Student: The target is the Pseudomonas UPF0125 protein CE139_04155, or possibly one domain of it: MAERLAIEIALALPERQWLLSLELEEGATAEQAVLASGLLDQLTSEQRDGYRIGIFGKLVAKPDERKLLEGDRVEIYRPLLADPKESRKRRAERARAITGP

The starting binder is a nanobody: QVQLVETGGGLVQPGGSLRLSCTASGFTVKDNTMTWYRQAPGKQRELVAVIVGNSDLRNYTDSVRGRFTISRDNTKNMVYLQMNSLKPEDTAVYYCNVSGSDSWGQGTQVTVSS

Predicted structure:
Amino acid sequence: MAERLAIEIALALPERQWLLSLELEEGATAEQAVLASGLLDQLTSEQRDGYRIGIFGKLVAKPDERKLLEGDRVEIYRPLLADPKESRKRRAERARAITGP
Amino acid sequence: QVQLVETGGGLVQPGGSLRLSCTASGFTVKDNTMTWYRQAPGKQRELVAVIVGNSDLRNYTDSVRGRFTISRDNTKNMVYLQMNSLKPEDTAVYYCNVSGSDSWGQGTQVTVSS
């Protein structure tokens, strides 16, 4: 009997919500589940700069280290950034880090 | 600059196989989450497969699970999509991308004749 981790990924925006079910290999982290879900593509560039990850309503301090358990619900929290200037600055810094002359 | 070039598409009969290739430049495939999307005529672009950076973690949309396999070759900076048991509903332009990027390639056409 082969079992994979069955987890849920939730994203709530003001006008829309997603609740996806994923089957991931044992050892997957909270960050990996978010990346594998494809849901970050639903966020704006500014929201992708500052999103947070929770499990069962509690923020995860180190999502890249938090290994998931069967039945975990991972939640993507949008940032509360109200300043578009700050978000634009972070996006420019990120673009520079990806490529260089 | 980030560039992605998809190749390997073509015309194939139902039940056939194709292997798509994605050549990446301007960034390292190993360190990034790489995706395949597809867009059929009259439909929105949809996620097909994901391989998470610095890991072997993969995910697939339900309609291709068990038939398609995403992989990468870090030494060649390439990503692949092996497509087996192809169906007419798989007909689409396939795009490779790095997650969160607005830089899209031209895509490669896959046509499965019915």
């Amino acid at each position: 009997m082969a079992e994979r981790l069955a987890i849920e990924i939730a994203l709530a925006l003001p006008e829309r919500q997603w609740l996806l079910s994923l089957e991931l290999e044992e050892g997957a982290t909270a960050e990996q589940a978010v990346l594998a879900s494809g849901l970050l593509d639903q966020l704006t560039s500014e929201q992708r700069d500052g999103y947070r990850i929770g499990i069962f309503g509690k923020l995860v301090a180190k999502p890249d280290e938090r290994k998931l358990l069967e039945g975990d619900r991972v939640e993507i929290y949008r940032p509360l950034l109200a300043d578009p200037k700050e978000s634009r600055k972070r996006r420019a810094e990120r673009a520079r880090a990806i490529t260089g002359p | 600059q980030v560039q992605l070039v998809e190749t390997g598409g073509g015309l194939v009969q139902p039940g056939g196989s194709l292997r798509l290739s994605c050549t990446a430049s301007g960034f390292t495939v190993k360190d990034n989450t790489m995706t395949w999307y597809r867009q059929a005529p009259g439909k929105q672009r949809e996620l097909v497969a994901v391989i998470v950076g610095n890991s072997d973690l993969r995910n697939y949309t339900d309609s291709v699970r068990g038939r398609f396999t995403i992989s990468r070759d870090n030494t060649k900076n390439m990503v692949y999509l092996q497509m087996n048991s192809l169906k007419p509903e798989d007909t689409a332009v396939y795009y490779c991308n790095v997650s969160g990027s607005d830089s899209w390639g031209q895509g490669t056409q896959v046509t499965v004749s019915s």

Where do they meet?

Tutor: The site centres on the target's helical residues Gln32, Leu35, Ala36, Leu40 and Asp41, with Gly38 in a loop, Leu24 on a strand, and Arg48 and Ile98 also on helices. Initially, the binder's CDR2 lies against Leu35 and Ala36, while its framework Tyr37 hydrogen-bonds to Asp41. Numbering is sequential, not by antibody convention. Structures and outcomes are computed, not measured: each replacement's effect is inferred from a model's assessment of the interface.

Student: If we built Thr33 to Ile, in the binder's CDR1, would it beat the incumbent, our best design so far?

Tutor: Probably not; it is predicted to fall far short. Thr33 only grazes the target's Leu35. Isoleucine adds bulk and removes a hydroxyl, but no reliable pose emerges to show which matters.

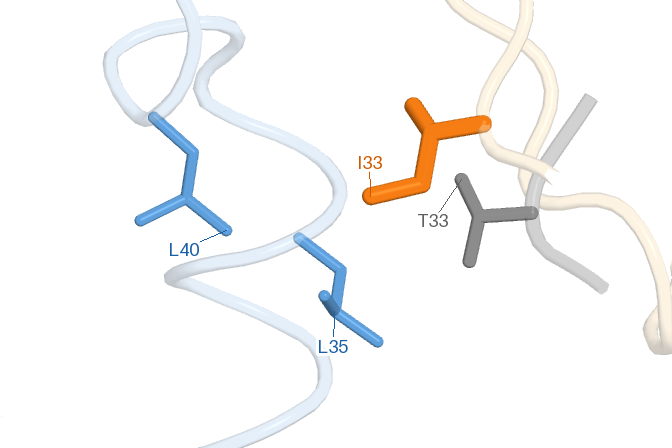
Thr33 to Ile near Leu35 and Leu40, with the old side chain gray, the new one orange and target residues blue. The close-ups each come from a single predicted structure, whose polar contacts are dashed; the text follows the consensus of the predictions, so the two can differ.

Student: Does Leu57 to Tyr, in CDR2, help, hurt or do nothing?

Tutor: It hurts badly in the prediction. Leucine rests on the target's Leu24, Ala28 and Gln32, whereas tyrosine leaves the placement uncertain. A rigid ring may not fit between strand and helix.

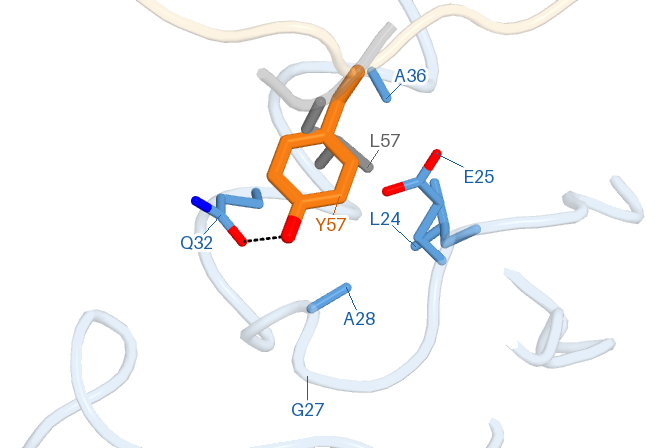
Leu57 to Tyr beside the target's Leu24, Ala28 and Gln32.

Student: Would Ser99 to Asn, in CDR3, bind less well than the incumbent?

Tutor: Yes, much less well, the model suggests. Serine brushes the target's Asp41, and asparagine yields no dependable pose. That faint contact doesn't explain so large a drop.

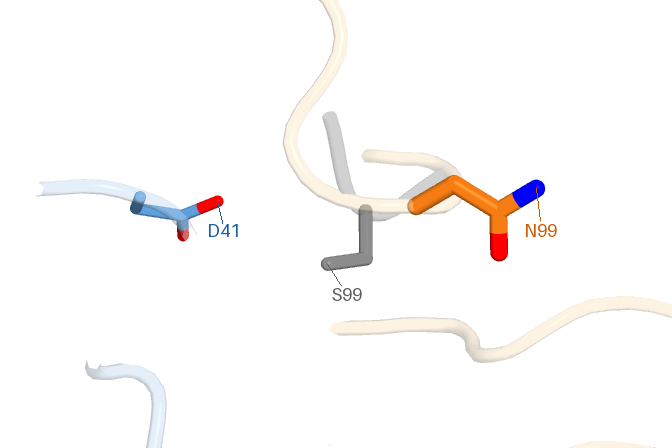
Ser99 to Asn near the target's Asp41, with the variant overlaid on the earlier pose.

Student: Can Ser55 to Asn, in CDR2, out-bind the incumbent?

Tutor: No, it is expected to fall short. Both side chains skim the target's Gln32, but the binder shifts and its Leu57 leaves the target's Ala28, which may account for the cost.

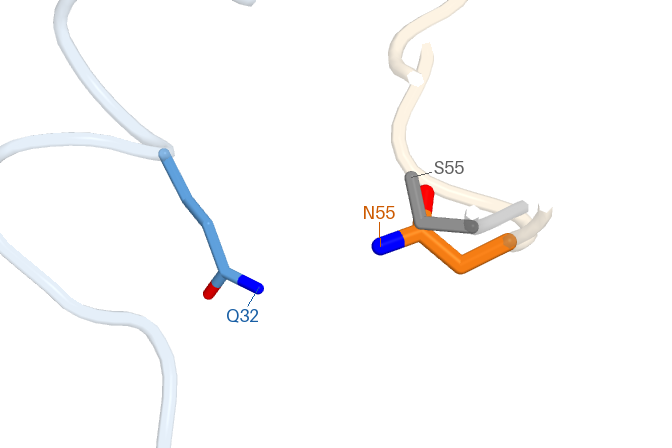
Ser55 to Asn near the target's Gln32, with the old binder overlaid on the new pose.

Student: Suppose we made Gly100 to Asp, in CDR3. Would that win?

Tutor: Probably not; predicted binding is far weaker. Glycine sits lightly against the target's Asp41 and Arg48, while aspartate gives no trustworthy pose. Repulsion from Asp41 might outweigh any attraction to Arg48.

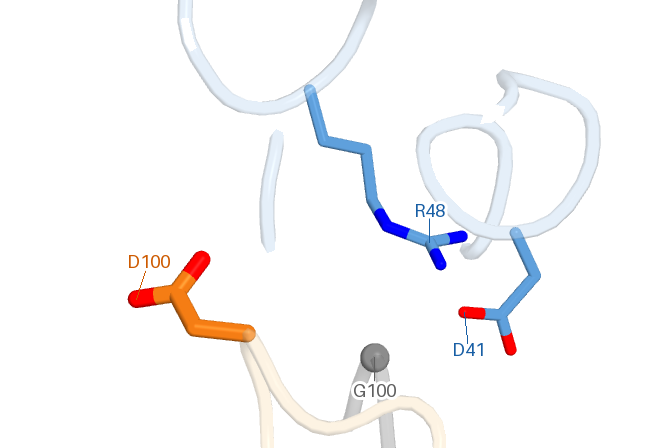
Gly100 to Asp beside the target's Asp41 and Arg48.

Student: How would you rate Asn59 to Ser, in CDR2?

Tutor: Neutral, as modelled, so Asn59 stays. Both residues lie against the target's Ala36 and hydrogen-bond to its backbone. A small hydroxyl apparently does the amide's job.

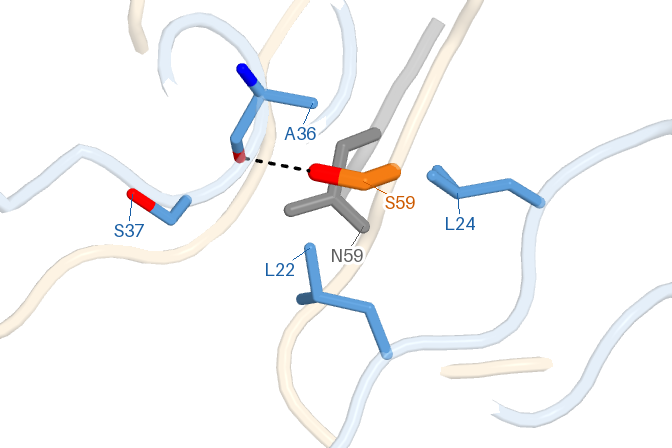
Asn59 to Ser near the target's Leu22, Ala36 and Ser37.

Student: Would Asn59 to Asp weaken binding?

Tutor: Yes, greatly, by prediction, and no convincing pose remains. Asparagine and serine can donate a hydrogen bond, but charged aspartate cannot. If the partner is the carbonyl of the target's Ala36, that would explain the difference.

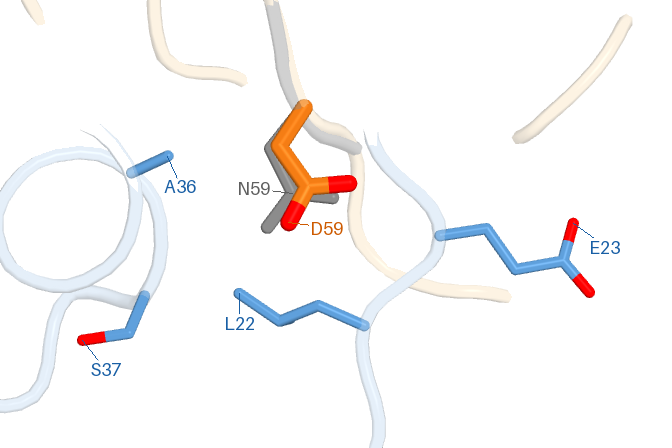
Asn59 to Asp near the target's Glu23 and Ala36, with the variant overlaid on the earlier pose.

Student: Can Leu57 to Phe outdo the incumbent?

Tutor: No, it trails far behind in the model. Leucine's fit against the target's Leu24, Ala28 and Gln32 again gives way to an uncertain placement. Phenylalanine lacks tyrosine's hydroxyl, so the ring itself looks like the trouble.

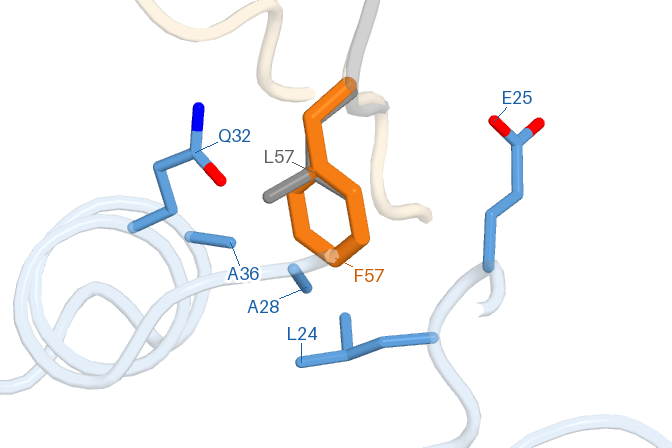
Leu57 to Phe near the target's Leu24, Ala28 and Gln32, with the variant overlaid on the earlier pose.

Student: If Ser99 to Gln were built, would it bind better?

Tutor: Most likely, yes, on the prediction, and it becomes the incumbent. Serine only brushes the target's Asp41; in an adjusted pose, glutamine hydrogen-bonds to Leu35's backbone and leans on Leu40. One carbon longer than asparagine, it plausibly reaches what the shorter amide cannot.

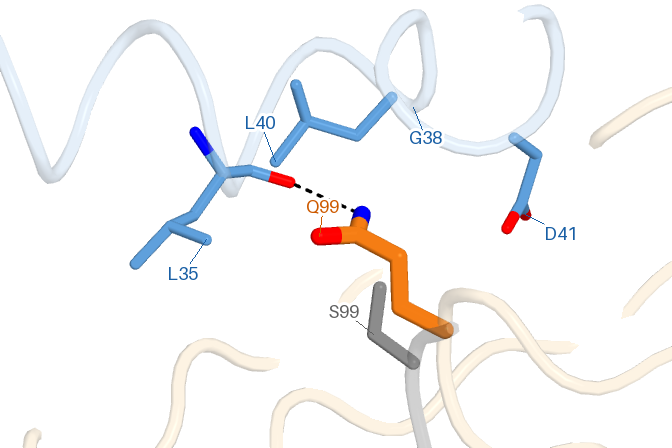
Ser99 to Gln among the target's Leu35, Leu40 and Asp41.

Student: With Gln99 in place, is Gly100 to Tyr helpful, harmful or neutral?

Tutor: Helpful, the model says, so the incumbent now carries both. In the Gln99 design, glycine's backbone hydrogen-bonds to the target's Asp41 and Arg48. Tyrosine keeps the Arg48 bond, lies across Leu35, Gly38, Leu40 and Asp41, and hydrogen-bonds to Leu35's backbone. A ring with a polar tip seems suited to this greasy patch with an available backbone group.

The binder also moves. Its Gln99 gives up the target's Leu35 and Leu40, and its Val50 loses Ala36, but Phe27 gains the target's Ile98, Leu47 gains Gly38 and Val52 gains Gln32.

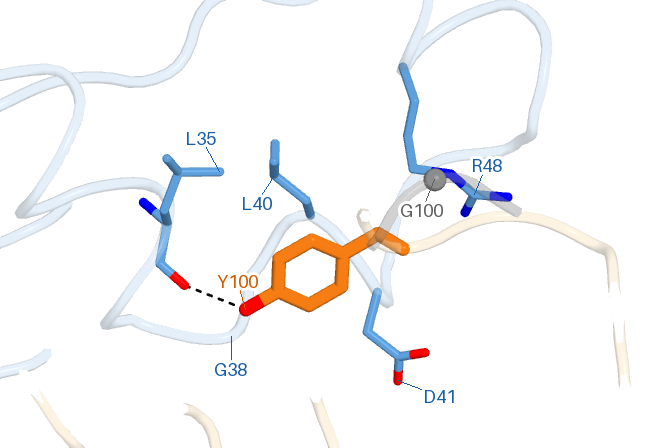
Gly100 to Tyr among the target's Leu35, Gly38, Leu40, Asp41 and Arg48, with the old binder overlaid on the new pose.

Student: Would Val50 to Thr, in CDR2, bind less well than this incumbent?

Tutor: Yes, far less well in the calculation. Valine now skims the target's Leu35 and Ala36, and threonine sits more firmly on Ala36. But the pose changes, and despite some new contacts, the binder's Phe27, Tyr37 and Leu47 lose their packing on Ile98, Asp41 and Gly38, respectively. A hydroxyl may be unwelcome beside these nonpolar side chains.

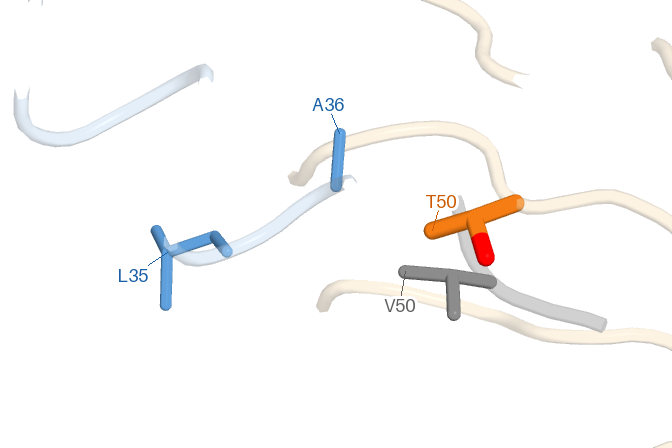
Val50 to Thr beside the target's Leu35 and Ala36.

Student: Can Tyr100 to Phe bind more tightly?

Tutor: No, it is predicted to bind far worse. Phenylalanine rests on the target's Leu40 and Arg48, without tyrosine's hydrogen bonds or its contacts with Leu35, Gly38 and Asp41. The binder's Leu47, Val52 and Leu57 each lose a contact too. Only the hydroxyl differs, so it probably anchors the ring.

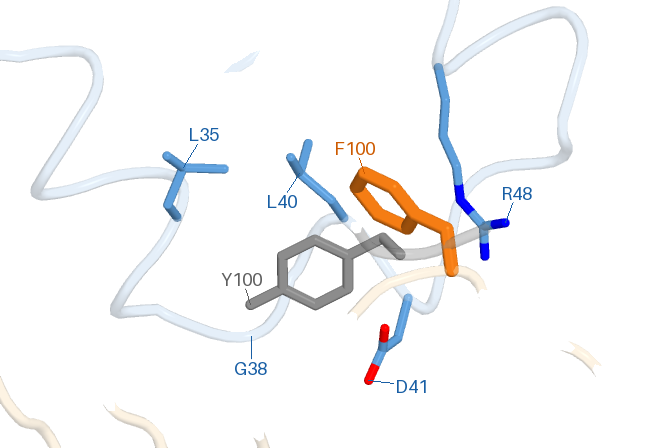
Tyr100 to Phe among the target's Leu35, Leu40 and Arg48.

Student: Would a design with Tyr100 to Arg come out ahead?

Tutor: Probably not; the forecast is far poorer. Arginine can donate hydrogen bonds, yet it keeps none of tyrosine's contacts and ends up near the target's Arg94, where like charges presumably repel.

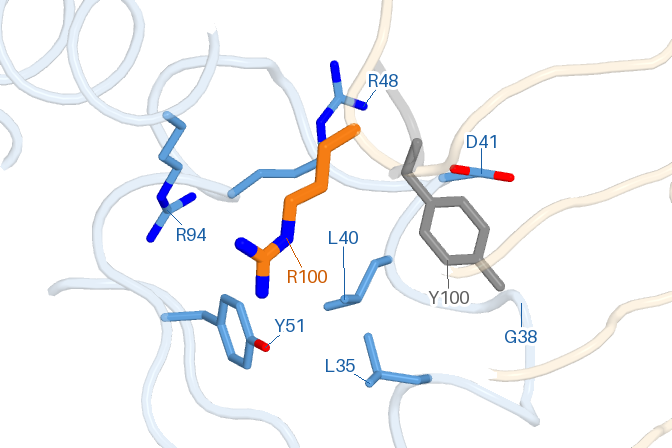
Tyr100 to Arg near the target's Leu35, Arg48 and Arg94.

Student: What is your verdict on Tyr100 to Thr?

Tutor: It hurts considerably, as computed. In a shifted pose, threonine touches the target's Leu40 and Arg48, and its backbone bonds to Asp41, but Leu35 is lost. The binder's Phe27 and Val98 also leave the target's Ile98. This hydroxyl is probably on too short a side chain to substitute.

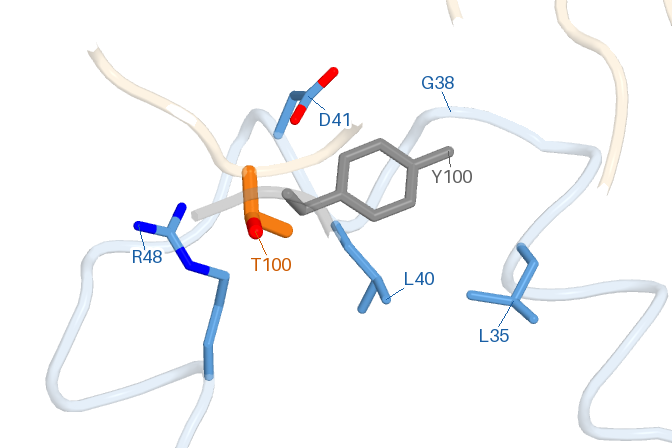
Tyr100 to Thr among the target's Leu40, Asp41 and Arg48.

Student: Would Ser55 to Thr loosen the binding?

Tutor: No, it should bind about as well, according to the model, so Ser55 stays. The added methyl turns a glancing touch on the target's Gln32 into packing, while the binder's Tyr100 loses its contact with Asp41. The two may offset each other.

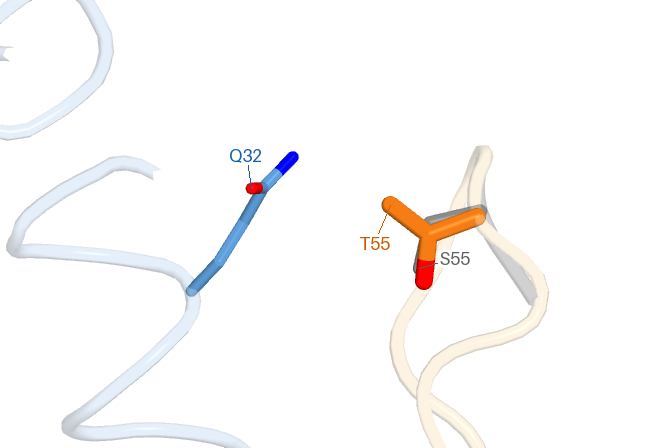
Ser55 to Thr beside the target's Gln32.

Student: Can Ser55 to Trp surpass the incumbent?

Tutor: No, predicted binding drops steeply. Serine's light contact with the target's Gln32 gives way to no settled pose. Taken with asparagine and threonine, this suggests the position prefers a small hydroxyl-bearing residue.

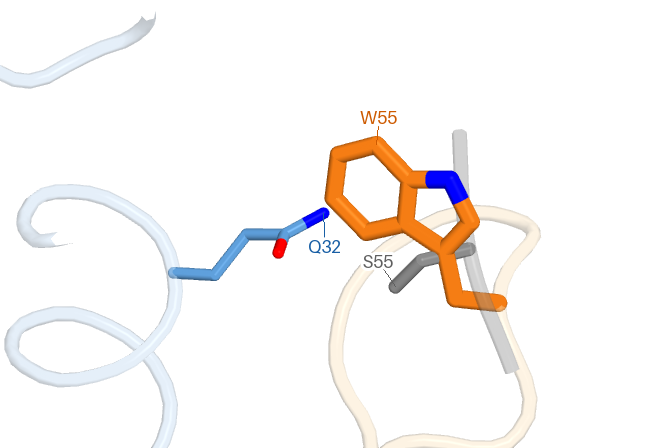
Ser55 to Trp beside the target's Gln32.

Student: If we made Asp31 to Ser, in CDR1, would it take the lead?

Tutor: Probably not; they are predicted to be even, and Asp31 is kept. Neither residue makes a lasting contact with the target, so the charge seems to matter little.

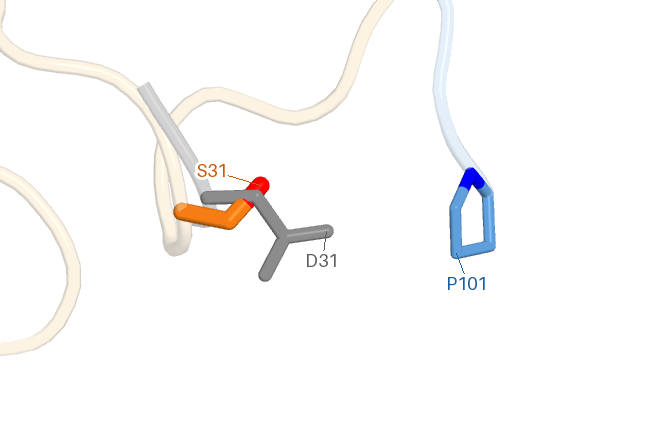
Asp31 to Ser, shown with the target's Pro101.

Student: Does Tyr100 to Val help, hurt or leave things level?

Tutor: It hurts heavily in the prediction. Valine meets the target's Arg48 and Ile98 instead of covering Leu35 and Leu40. The binder's Gln99 regains its bond to Leu35's backbone, but both it and Phe27 lose the target's Ile98. A short nonpolar side chain apparently supplies neither tyrosine's reach nor its anchor.

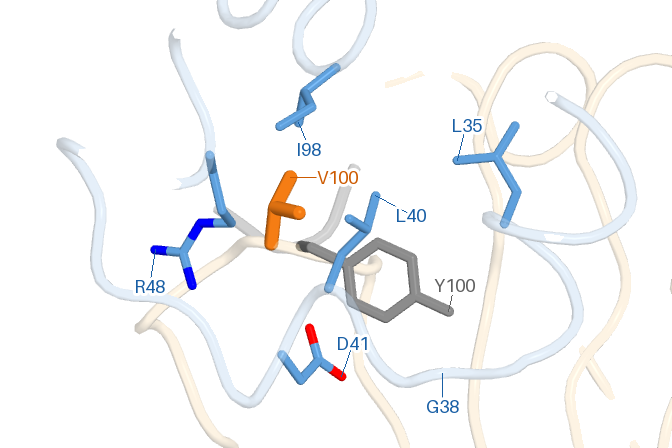
Tyr100 to Val near the target's Leu35, Arg48 and Ile98.

Student: Which design is best overall?

Tutor: The one combining Ser99 to Gln with Gly100 to Tyr. It is predicted to bind far better than the start, though confidence in its interface is only moderate.

Its sequence is: QVQLVETGGGLVQPGGSLRLSCTASGFTVKDNTMTWYRQAPGKQRELVAVIVGNSDLRNYTDSVRGRFTISRDNTKNMVYLQMNSLKPEDTAVYYCNVQYSDSWGQGTQVTVSS

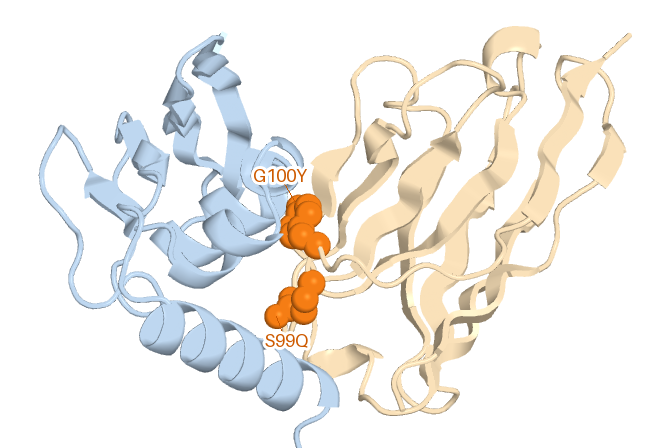
The final complex, with the target pale blue, the binder pale orange and the side chains changed from the start as orange spheres.

Student: So what does this target want from a binder?

Tutor: The predictions favor tyrosine at binder position 100, covering the target's Leu35, Gly38, Leu40 and Asp41 and bonding to Leu35's backbone. They favor glutamine at 99, which in this design joins the binder's Phe27 and Val98 against the target's Ile98.

In CDR2, they favor aliphatic residues around the helix bearing Ala36: Val50, Val52 and Leu57. Position 59 suits a neutral hydrogen-bond donor, asparagine or serine, and 55 suits serine or threonine.

The binder's Tyr37 hydrogen-bonds to the target's Asp41, its Leu47 rests on Gly38, and its Asp102 bonds to Ser45 and forms a salt bridge with Arg48, though these positions go untested.

The predictions argue against rings at 57, asparagine or tryptophan at 55, aspartate at 59, threonine at 50, isoleucine at 33 and asparagine at 99. At 100, they discourage charged or short side chains, and even a ring that lacks the hydroxyl.